Nanobody design against a translation elongation factor-like protein

A tyrosine on one of the target's β-strands sits at the heart of this site, between a glutamate-rich N-terminal strand and a short loop carrying a proline and a glutamine. The target is a translation elongation factor-like protein from a Chloroflexota bacterium, possibly a single domain of it, and the binder is a 120-residue nanobody (VHH). All structures and effects described here come from comparing computed models, and none is measured.

Target sequence: MEEELQYVGVVTRFFTRISVAVVMLEDELYLDDWVLIYGPQTNVEQQVTSIQVNHQAIDKGEPGEEIAIKVDELVREGDEVYLILAEA

Starting nanobody: QVQLQESGGGLVQAGGSLRLSCAASGSTSGIKRMGWYRQAPGKQRELVAAINDDGSLLYANSVKGRFTISRDNAANTVYLQMNSLKPEDTAVYYCNVILLDDPSTLLLYWGQGTQVTVSS

The two are predicted to dock like this:
């Protein structure tokens, strides 16, 4: 079985107390997408349940935006964010 | 293309040990991470342990101190030594490989899975 991971951005900041990662996007990310947050010490597979820009909830992040997402586990600055592409 | 051959699962009493192995073959250049996920019925799959191409290791918090991952680089084979097994470790264990396909794309390869059942 094979799944494709498409790069969408990088974690630029993590707020531990509220479990929020700031991600600089280079590709689109939608609410309810499945992602892998990947780094040397990080492997977090989760659904995107919250996207915010300037403290406002949105349903889509665009390339070039810094977005805030709720994360299920600890992530680190420099971790890469990949969209998990399910087979049709 | 990467092929994964898993072995070593089974039924064991709580407190016991098992050793899983997974051999990767085929187009194995570009492997970034090899390791093990597990999935119990009705639950999301989770990483158990992995070894990166630079030799650094990852463990789920629930298995630290009990499980040890190792690799035979010559054989592209990873091993998971599972000690002090608990009923909550019961799951299907999947060998997993992350392979770099191009600068922006990773591929996930999965084994067939091997059942680990820990009785109390």
């Amino acid at each position: 079985m094979e799944e494709e991971l498409q790069y969408v951005g990088v974690v630029t900041r993590f707020f531990t107390r509220i479990s929020v990662a700031v991600v600089m996007l280079e590709d689109e990310l939608y609410l309810d997408d499945w992602v892998l947050i990947y780094g040397p010490q990080t492997n977090v597979e989760q659904q995107v349940t919250s996207i915010q820009v300037n403290h406002q909830a949105i349903d889509k992040g665009e390339p070039g935006e810094e977005i805030a997402i709720k994360v299920d586990e600890l992530v680190r600055e420099g971790d890469e964010v990949y969209l998990i592409l399910a087979e049709a | 293309q990467v092929q994964l051959q898993e072995s070593g699962g089974g039924l064991v009493q709580a407190g016991g040990s098992l050793r899983l192995s997974c051999a990767a073959s085929g187009s194995t250049s570009g492997i970034k991470r090899m390791g093990w996920y597990r999935q119990a019925p009705g639950k999301q799959r989770e990483l158990v342990a992995a070894i990166n191409d630079d030799g650094s290791l990852l463990y789920a918090n629930s298995v630290k101190g009990r499980f040890t991952i190792s690799r035979d680089n010559a054989a592209n084979t990873v091993y998971l030594q599972m000690n002090s097994l608990k009923p909550e470790d019961t799951a299907v264990y999947y060998c997993n490989v992350i392979l770099l396909d191009d600068p922006s794309t990773l591929l996930l390869y999965w084994g067939q899975g091997t059942q680990v059942t820990v009785s109390s």

Residues are numbered sequentially along each chain, not by an antibody scheme. In the starting model, the nanobody's CDR3 runs along the target's N-terminal strand, with backbone hydrogen bonds from Leu106, Leu108 and the adjoining framework residue Trp110 to target Leu5, Glu3 and Met1, respectively. The central tyrosine, target Tyr38, meets the binder's Arg33, Ile98 and Leu106, while CDR2 reaches the target's Pro40–Gln41 loop. Every substitution is made in the binder and judged against the current lead, which is initially the starting nanobody.

Design 1. Thr105Ser removes a methyl group from a CDR3 residue that rests against target Glu4. Our model estimates that binding stays about the same, so the substitution is not kept. The serine only grazes target Glu4, Leu5, Gln6 and Tyr82, and the binder's Asp101 now lies near the like-charged Glu4. The threonine's packing appears to contribute little.

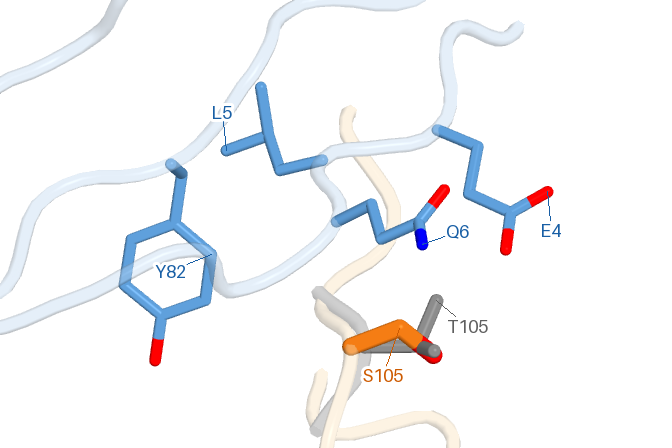
Thr105Ser beside target Glu4, Leu5, Gln6 and Tyr82, with the old side chain in gray, the new one in orange and target residues in blue. These views use one predicted model apiece and draw its polar contacts as dashes; some don't hold up in repeat predictions, and the text doesn't count them.

Design 2. Leu58Arg puts a long, positively charged side chain in place of the CDR2 leucine that lies against target Gln41. Under this substitution, the interface is predicted to become much weaker, and the lead stands. The model cannot place the variant reliably, so there are no new contacts to interpret. The leucine may provide a close nonpolar fit against the glutamine that arginine cannot reproduce.

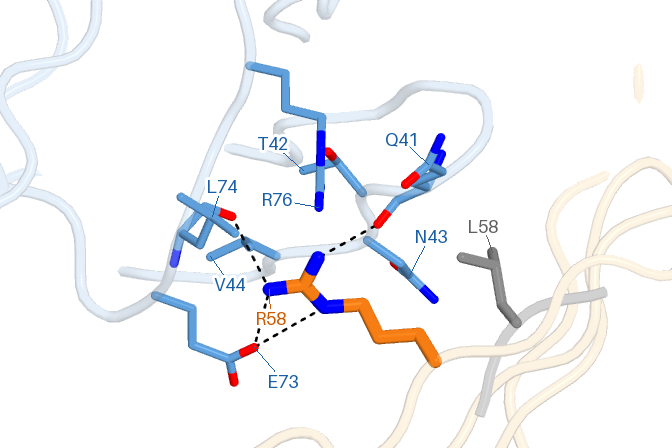
Leu58Arg with target Gln41, Thr42, Asn43 and nearby residues.

Design 3. Leu108Phe introduces an aromatic ring in CDR3, where the leucine pairs its backbone with target Glu3 and packs against Glu3 and Leu5. The predicted effect on binding is strongly unfavorable, and the leucine stays. No dependable binding mode emerges. One possibility is that a broad, rigid ring cannot settle here without disturbing the backbone pairing.

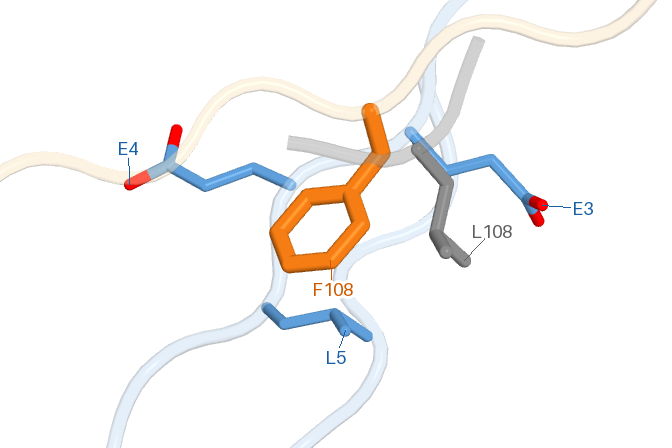
Leu108Phe laid onto the earlier design's pose, with target Glu3, Glu4 and Leu5.

Design 4. Leu58Ser swaps the leucine on target Gln41 for a small polar residue. Given this change, the variant is expected to fall far short of the current lead in binding, and it is dropped. Its position on the target is uncertain. Serine probably offers too little nonpolar surface to replace the leucine's contact.

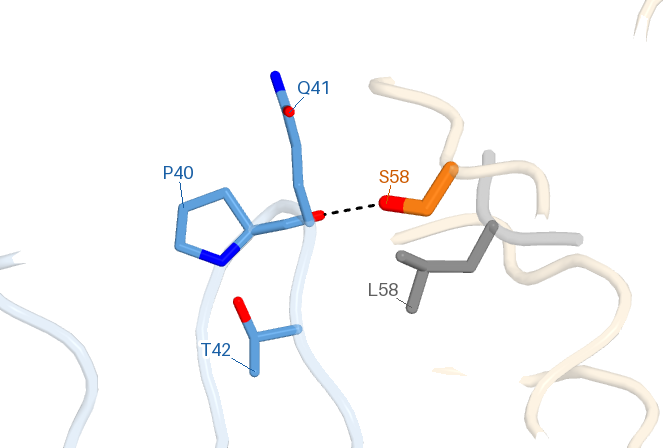
Leu58Ser with target Pro40, Gln41 and Thr42.

Design 5. Leu58His places an imidazole ring at the same contact with target Gln41. Our model estimates that this greatly diminishes binding, so the lead is unchanged. Again the complex has no well-defined arrangement. Histidine is closer to leucine in size than arginine or serine is, which suggests that filling the space is not enough and that polarity or shape matters too.

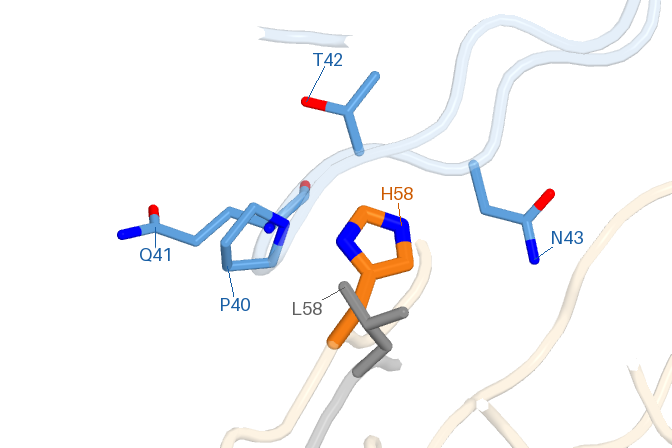
Leu58His with target Pro40, Gln41, Thr42 and Asn43.

Design 6. Arg33Asn shortens a CDR1 residue that packs against target Tyr38 and hydrogen-bonds to Asn43 and to the backbone of Gly39 and Thr42. With asparagine here, the modelled interface becomes far weaker, and arginine is retained. The variant does not dock convincingly. Asparagine can form hydrogen bonds, but it likely lacks the reach to lie along the tyrosine and engage the loop as well.

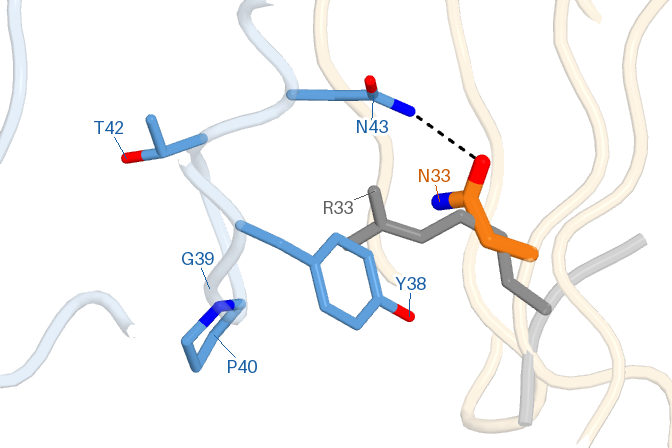
Arg33Asn with target Tyr38, Gly39, Pro40, Thr42 and Asn43.

Design 7. Ser104Lys lengthens and charges a CDR3 residue that only brushes target Tyr7. The computed effect on binding is strongly favorable, and this variant becomes the current lead. Lys104 forms a backbone-to-backbone hydrogen bond with Tyr7, packs against it and makes a salt bridge with target Glu26. Lysine suits the spot because its hydrocarbon stem can lie on an aromatic ring while its amino group reaches a carboxylate. These contacts extend the pairing along the target strand and apparently outweigh the packing lost between binder Leu106 and target Leu5, and between binder Leu108 and target Glu3.

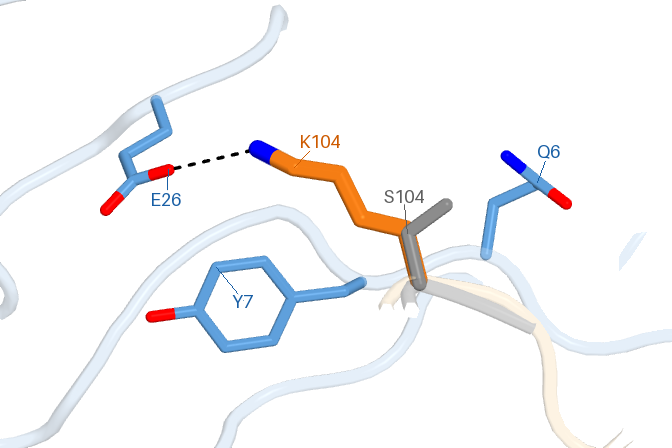
Ser104Lys with target Gln6, Tyr7 and Glu26.

Design 8. Lys32Gly removes a CDR1 side chain at a position that makes only glancing contact with target Tyr38. The variant is expected to bind less well than the current lead and is set aside. Gly32 keeps the same faint contact, so the contacts do not explain the loss. Glycine might loosen the backbone next to Arg33, or the lysine's charge might help near an acidic target.

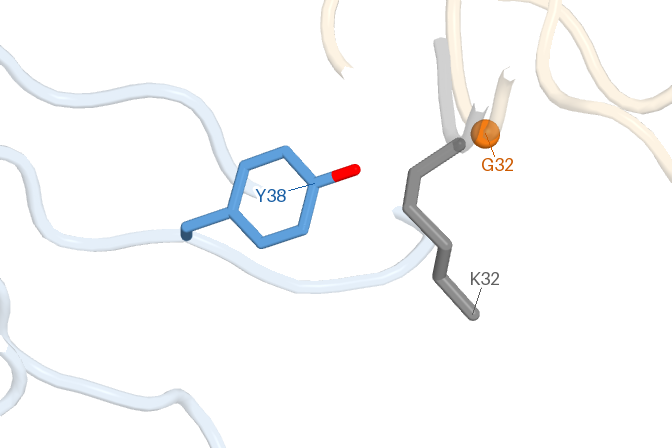
Lys32Gly with target Tyr38.

Design 9. Thr105Ile replaces a hydroxyl with a nonpolar group at a residue that, in the current lead, packs against target Glu4 and hydrogen-bonds to Gln6. Our model estimates essentially no change in binding, and threonine stays. Isoleucine preserves the Glu4 contact but cannot make the side-chain hydrogen bond. That bond seems to be worth little, as is common where water can take its place.

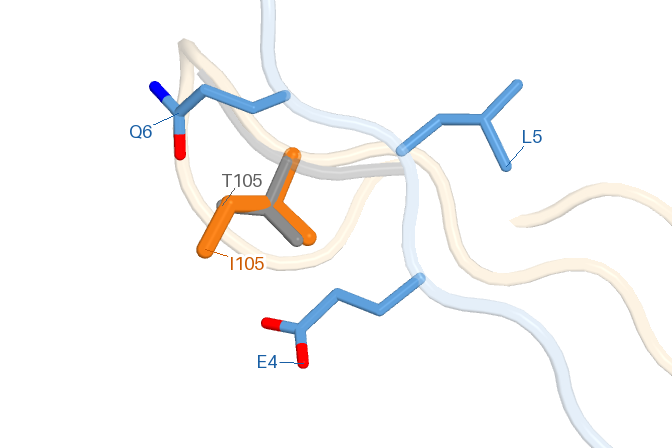
Thr105Ile with target Glu4, Leu5 and Gln6.

Design 10. Arg33His puts a compact ring in place of the arginine that links target Tyr38 to the Gly39–Asn43 stretch. Under this substitution, the predicted interface is much weaker, and the lead holds. The model finds no trustworthy placement for the nanobody. Histidine is shorter than arginine and mostly uncharged at neutral pH, so it probably cannot sustain the same hydrogen-bond network.

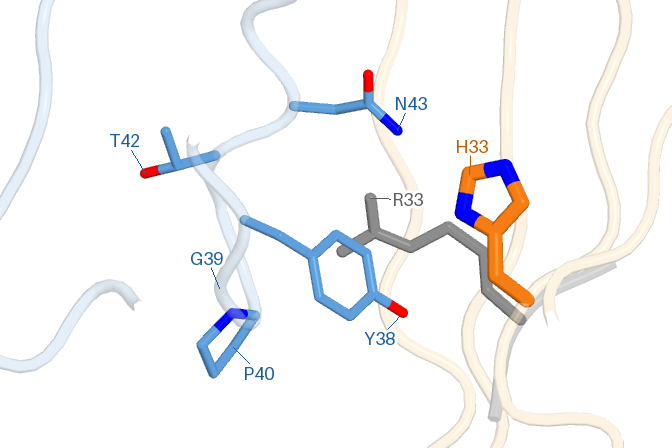
Arg33His with target Tyr38, Gly39, Pro40, Thr42 and Asn43.

Design 11. Arg33Phe brings a wholly nonpolar ring to the same position, where arginine both lies on target Tyr38 and bonds to the neighboring loop. Its modelled effect on binding is severely unfavorable, and it is not carried forward. The binding mode is again unresolved. Phenylalanine could in principle stack on a tyrosine, but its side chain donates no hydrogen bonds. Together, the asparagine, histidine and phenylalanine results suggest that the position needs arginine's combination of length, charge and donor groups.

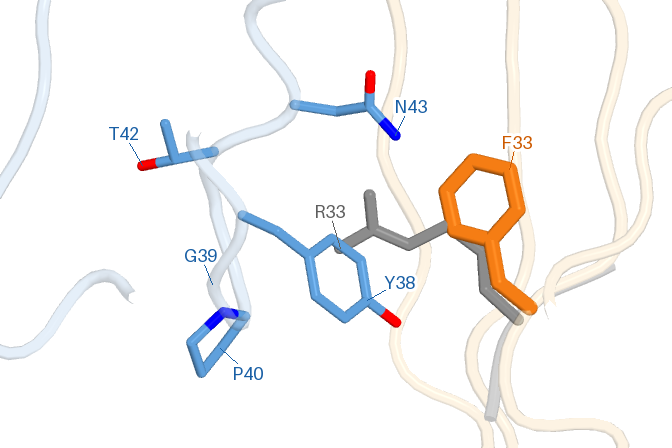
Arg33Phe with target Tyr38, Gly39, Pro40, Thr42 and Asn43.

Design 12. Leu108Arg adds a positive charge at the CDR3 residue that, in the current lead, pairs with the backbone of target Glu3 and packs against Leu5. Given this substitution, the variant is expected to surpass the current lead in binding, and it takes over, carrying Lys104 with it. Arg108 keeps the backbone bond, packs against both Glu3 and Leu5, and forms salt bridges with target Glu3 and Glu45. Elsewhere, binder Leu106 regains its contact with Leu5, while binder Gln44 loses a hydrogen bond to the Glu45 backbone. Unlike phenylalanine, arginine is slender and flexible, which probably lets it keep leucine's packing while delivering a charge to the acidic patch.

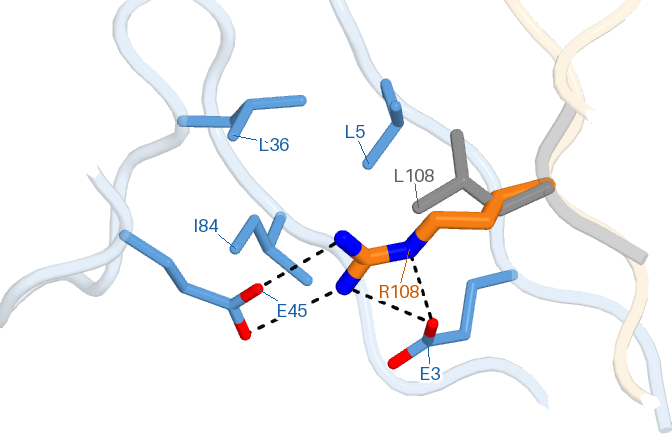
Leu108Arg with target Glu3, Leu5, Leu36, Glu45 and Ile84.

Design 13. Leu58Ile shifts the branch point of the side chain that rests on target Gln41. Our model estimates that binding is about equal, so leucine remains. Isoleucine packs against Pro40 as well as Gln41, with no evident gain from the extra contact. Set beside arginine, serine and histidine, this points to a preference for a medium-sized aliphatic residue, with some freedom in its shape.

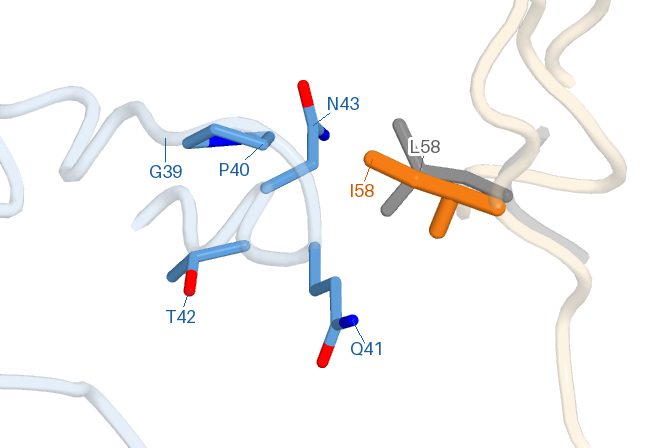
Leu58Ile with the target loop from Gly39 to Asn43.

Design 14. Leu57Ile alters the neighboring CDR2 residue, which has no persistent contact with the target. The interface is predicted to become neither stronger nor weaker, and the lead is unchanged. Isoleucine also stays clear of the target, so this conservative swap presumably has little to act on.

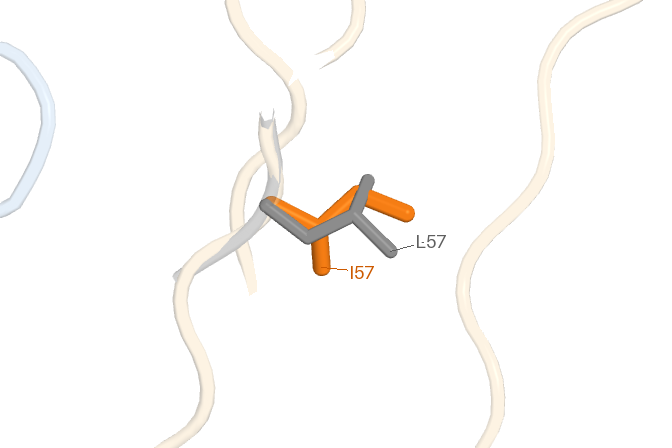
Leu57Ile, with no target residue close enough to be drawn.

Design 15. Asp102Asn neutralizes a CDR3 residue that does not consistently touch the target. The computed effect on binding is negligible, and aspartate is kept. The asparagine gains no lasting contact. Removing a negative charge might seem helpful against an acidic target, but this one is probably too far from the surface to matter.

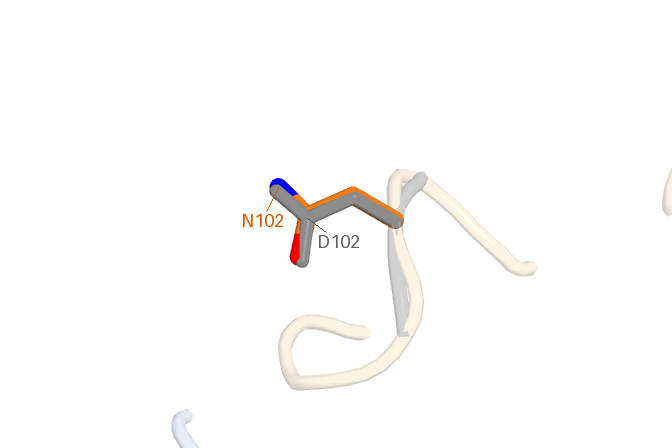
Asp102Asn, with no target residue close enough to be drawn.

Design 16. Thr105Trp puts the largest side chain where the current lead's threonine packs against target Glu4. The variant is expected to fall short of that lead in binding and is not adopted. Tryptophan touches target Glu4, Leu5, Gln6 and Leu85, so the broader contact does not itself explain the decline. Since serine and isoleucine are tolerated, the bulky ring may strain the pairing of the binder residues on either side.

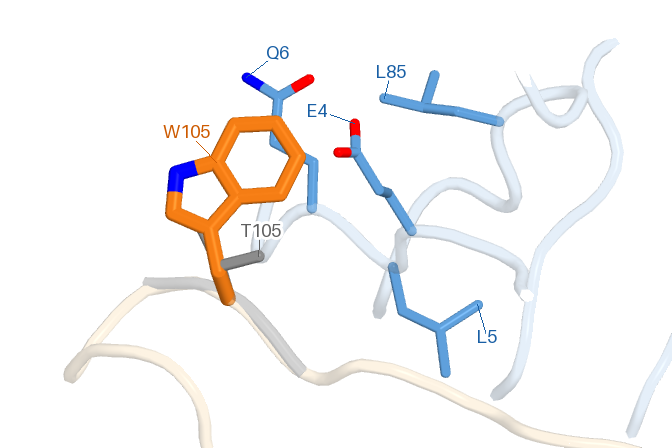
Thr105Trp with target Glu4, Leu5, Gln6 and Leu85.

Design 17. Thr105Ile is revisited with Arg108 now present and the threonine still resting on target Glu4. Our model again estimates no appreciable change in binding, so threonine stays. Isoleucine makes the same Glu4 contact, consistent with a position that accepts modest side chains whether polar or not.

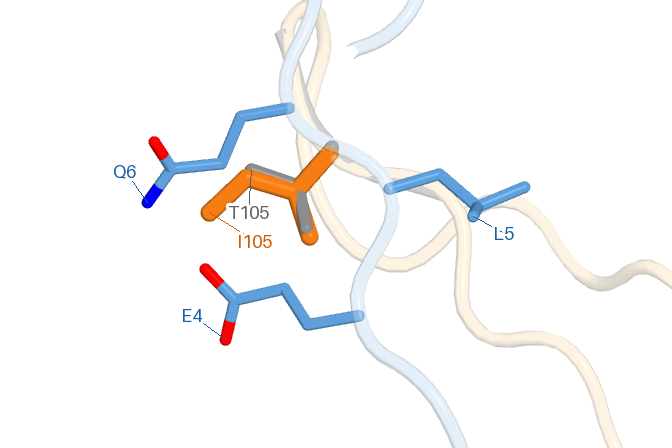
Thr105Ile in the Arg108 background, with target Glu4, Leu5 and Gln6.

The best design overall is design 12, which carries Ser104Lys/Leu108Arg. It is predicted to bind far better than the starting nanobody, and its interface is modelled with confidence.

Final nanobody: QVQLQESGGGLVQAGGSLRLSCAASGSTSGIKRMGWYRQAPGKQRELVAAINDDGSLLYANSVKGRFTISRDNAANTVYLQMNSLKPEDTAVYYCNVILLDDPKTLLRYWGQGTQVTVSS

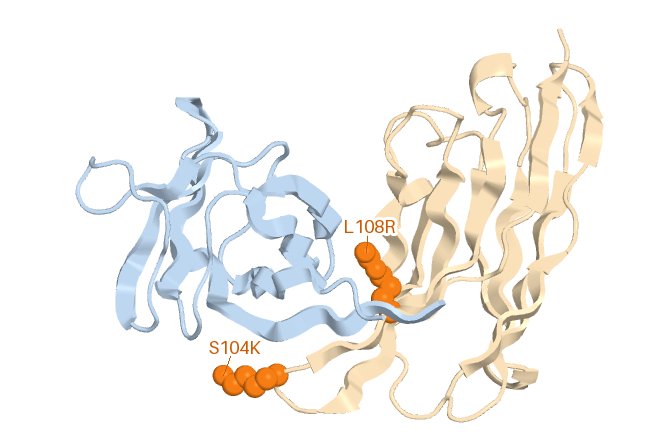
The whole final complex, with the target in pale blue, the binder in pale orange and the side chains that differ from the start as orange spheres.

The predictions favor a binder that pairs its backbone with the target's N-terminal strand, through positions 104, 106, 108 and 110 opposite target Tyr7, Leu5, Glu3 and Met1. Long, flexible, positive side chains do best where they can both pack and reach a carboxylate: Lys104 on target Tyr7 and Glu26, and Arg108 on target Glu3, Leu5 and Glu45. The binder's framework Arg45 engages the same Glu3–Glu45 patch, although it is never varied here.

At the other side of the site, the models favor keeping binder Arg33 against target Tyr38, Gly39 and Asn43, with Lys32 beside it, and leucine or isoleucine at position 58 against target Gln41. Position 105 accepts serine, threonine or isoleucine, and conservative changes at 57 and 102 make little predicted difference. The substitutions to avoid are asparagine, histidine or phenylalanine at 33, polar or charged residues at 58, glycine at 32, and bulky rings along the paired strand, namely tryptophan at 105 and phenylalanine at 108.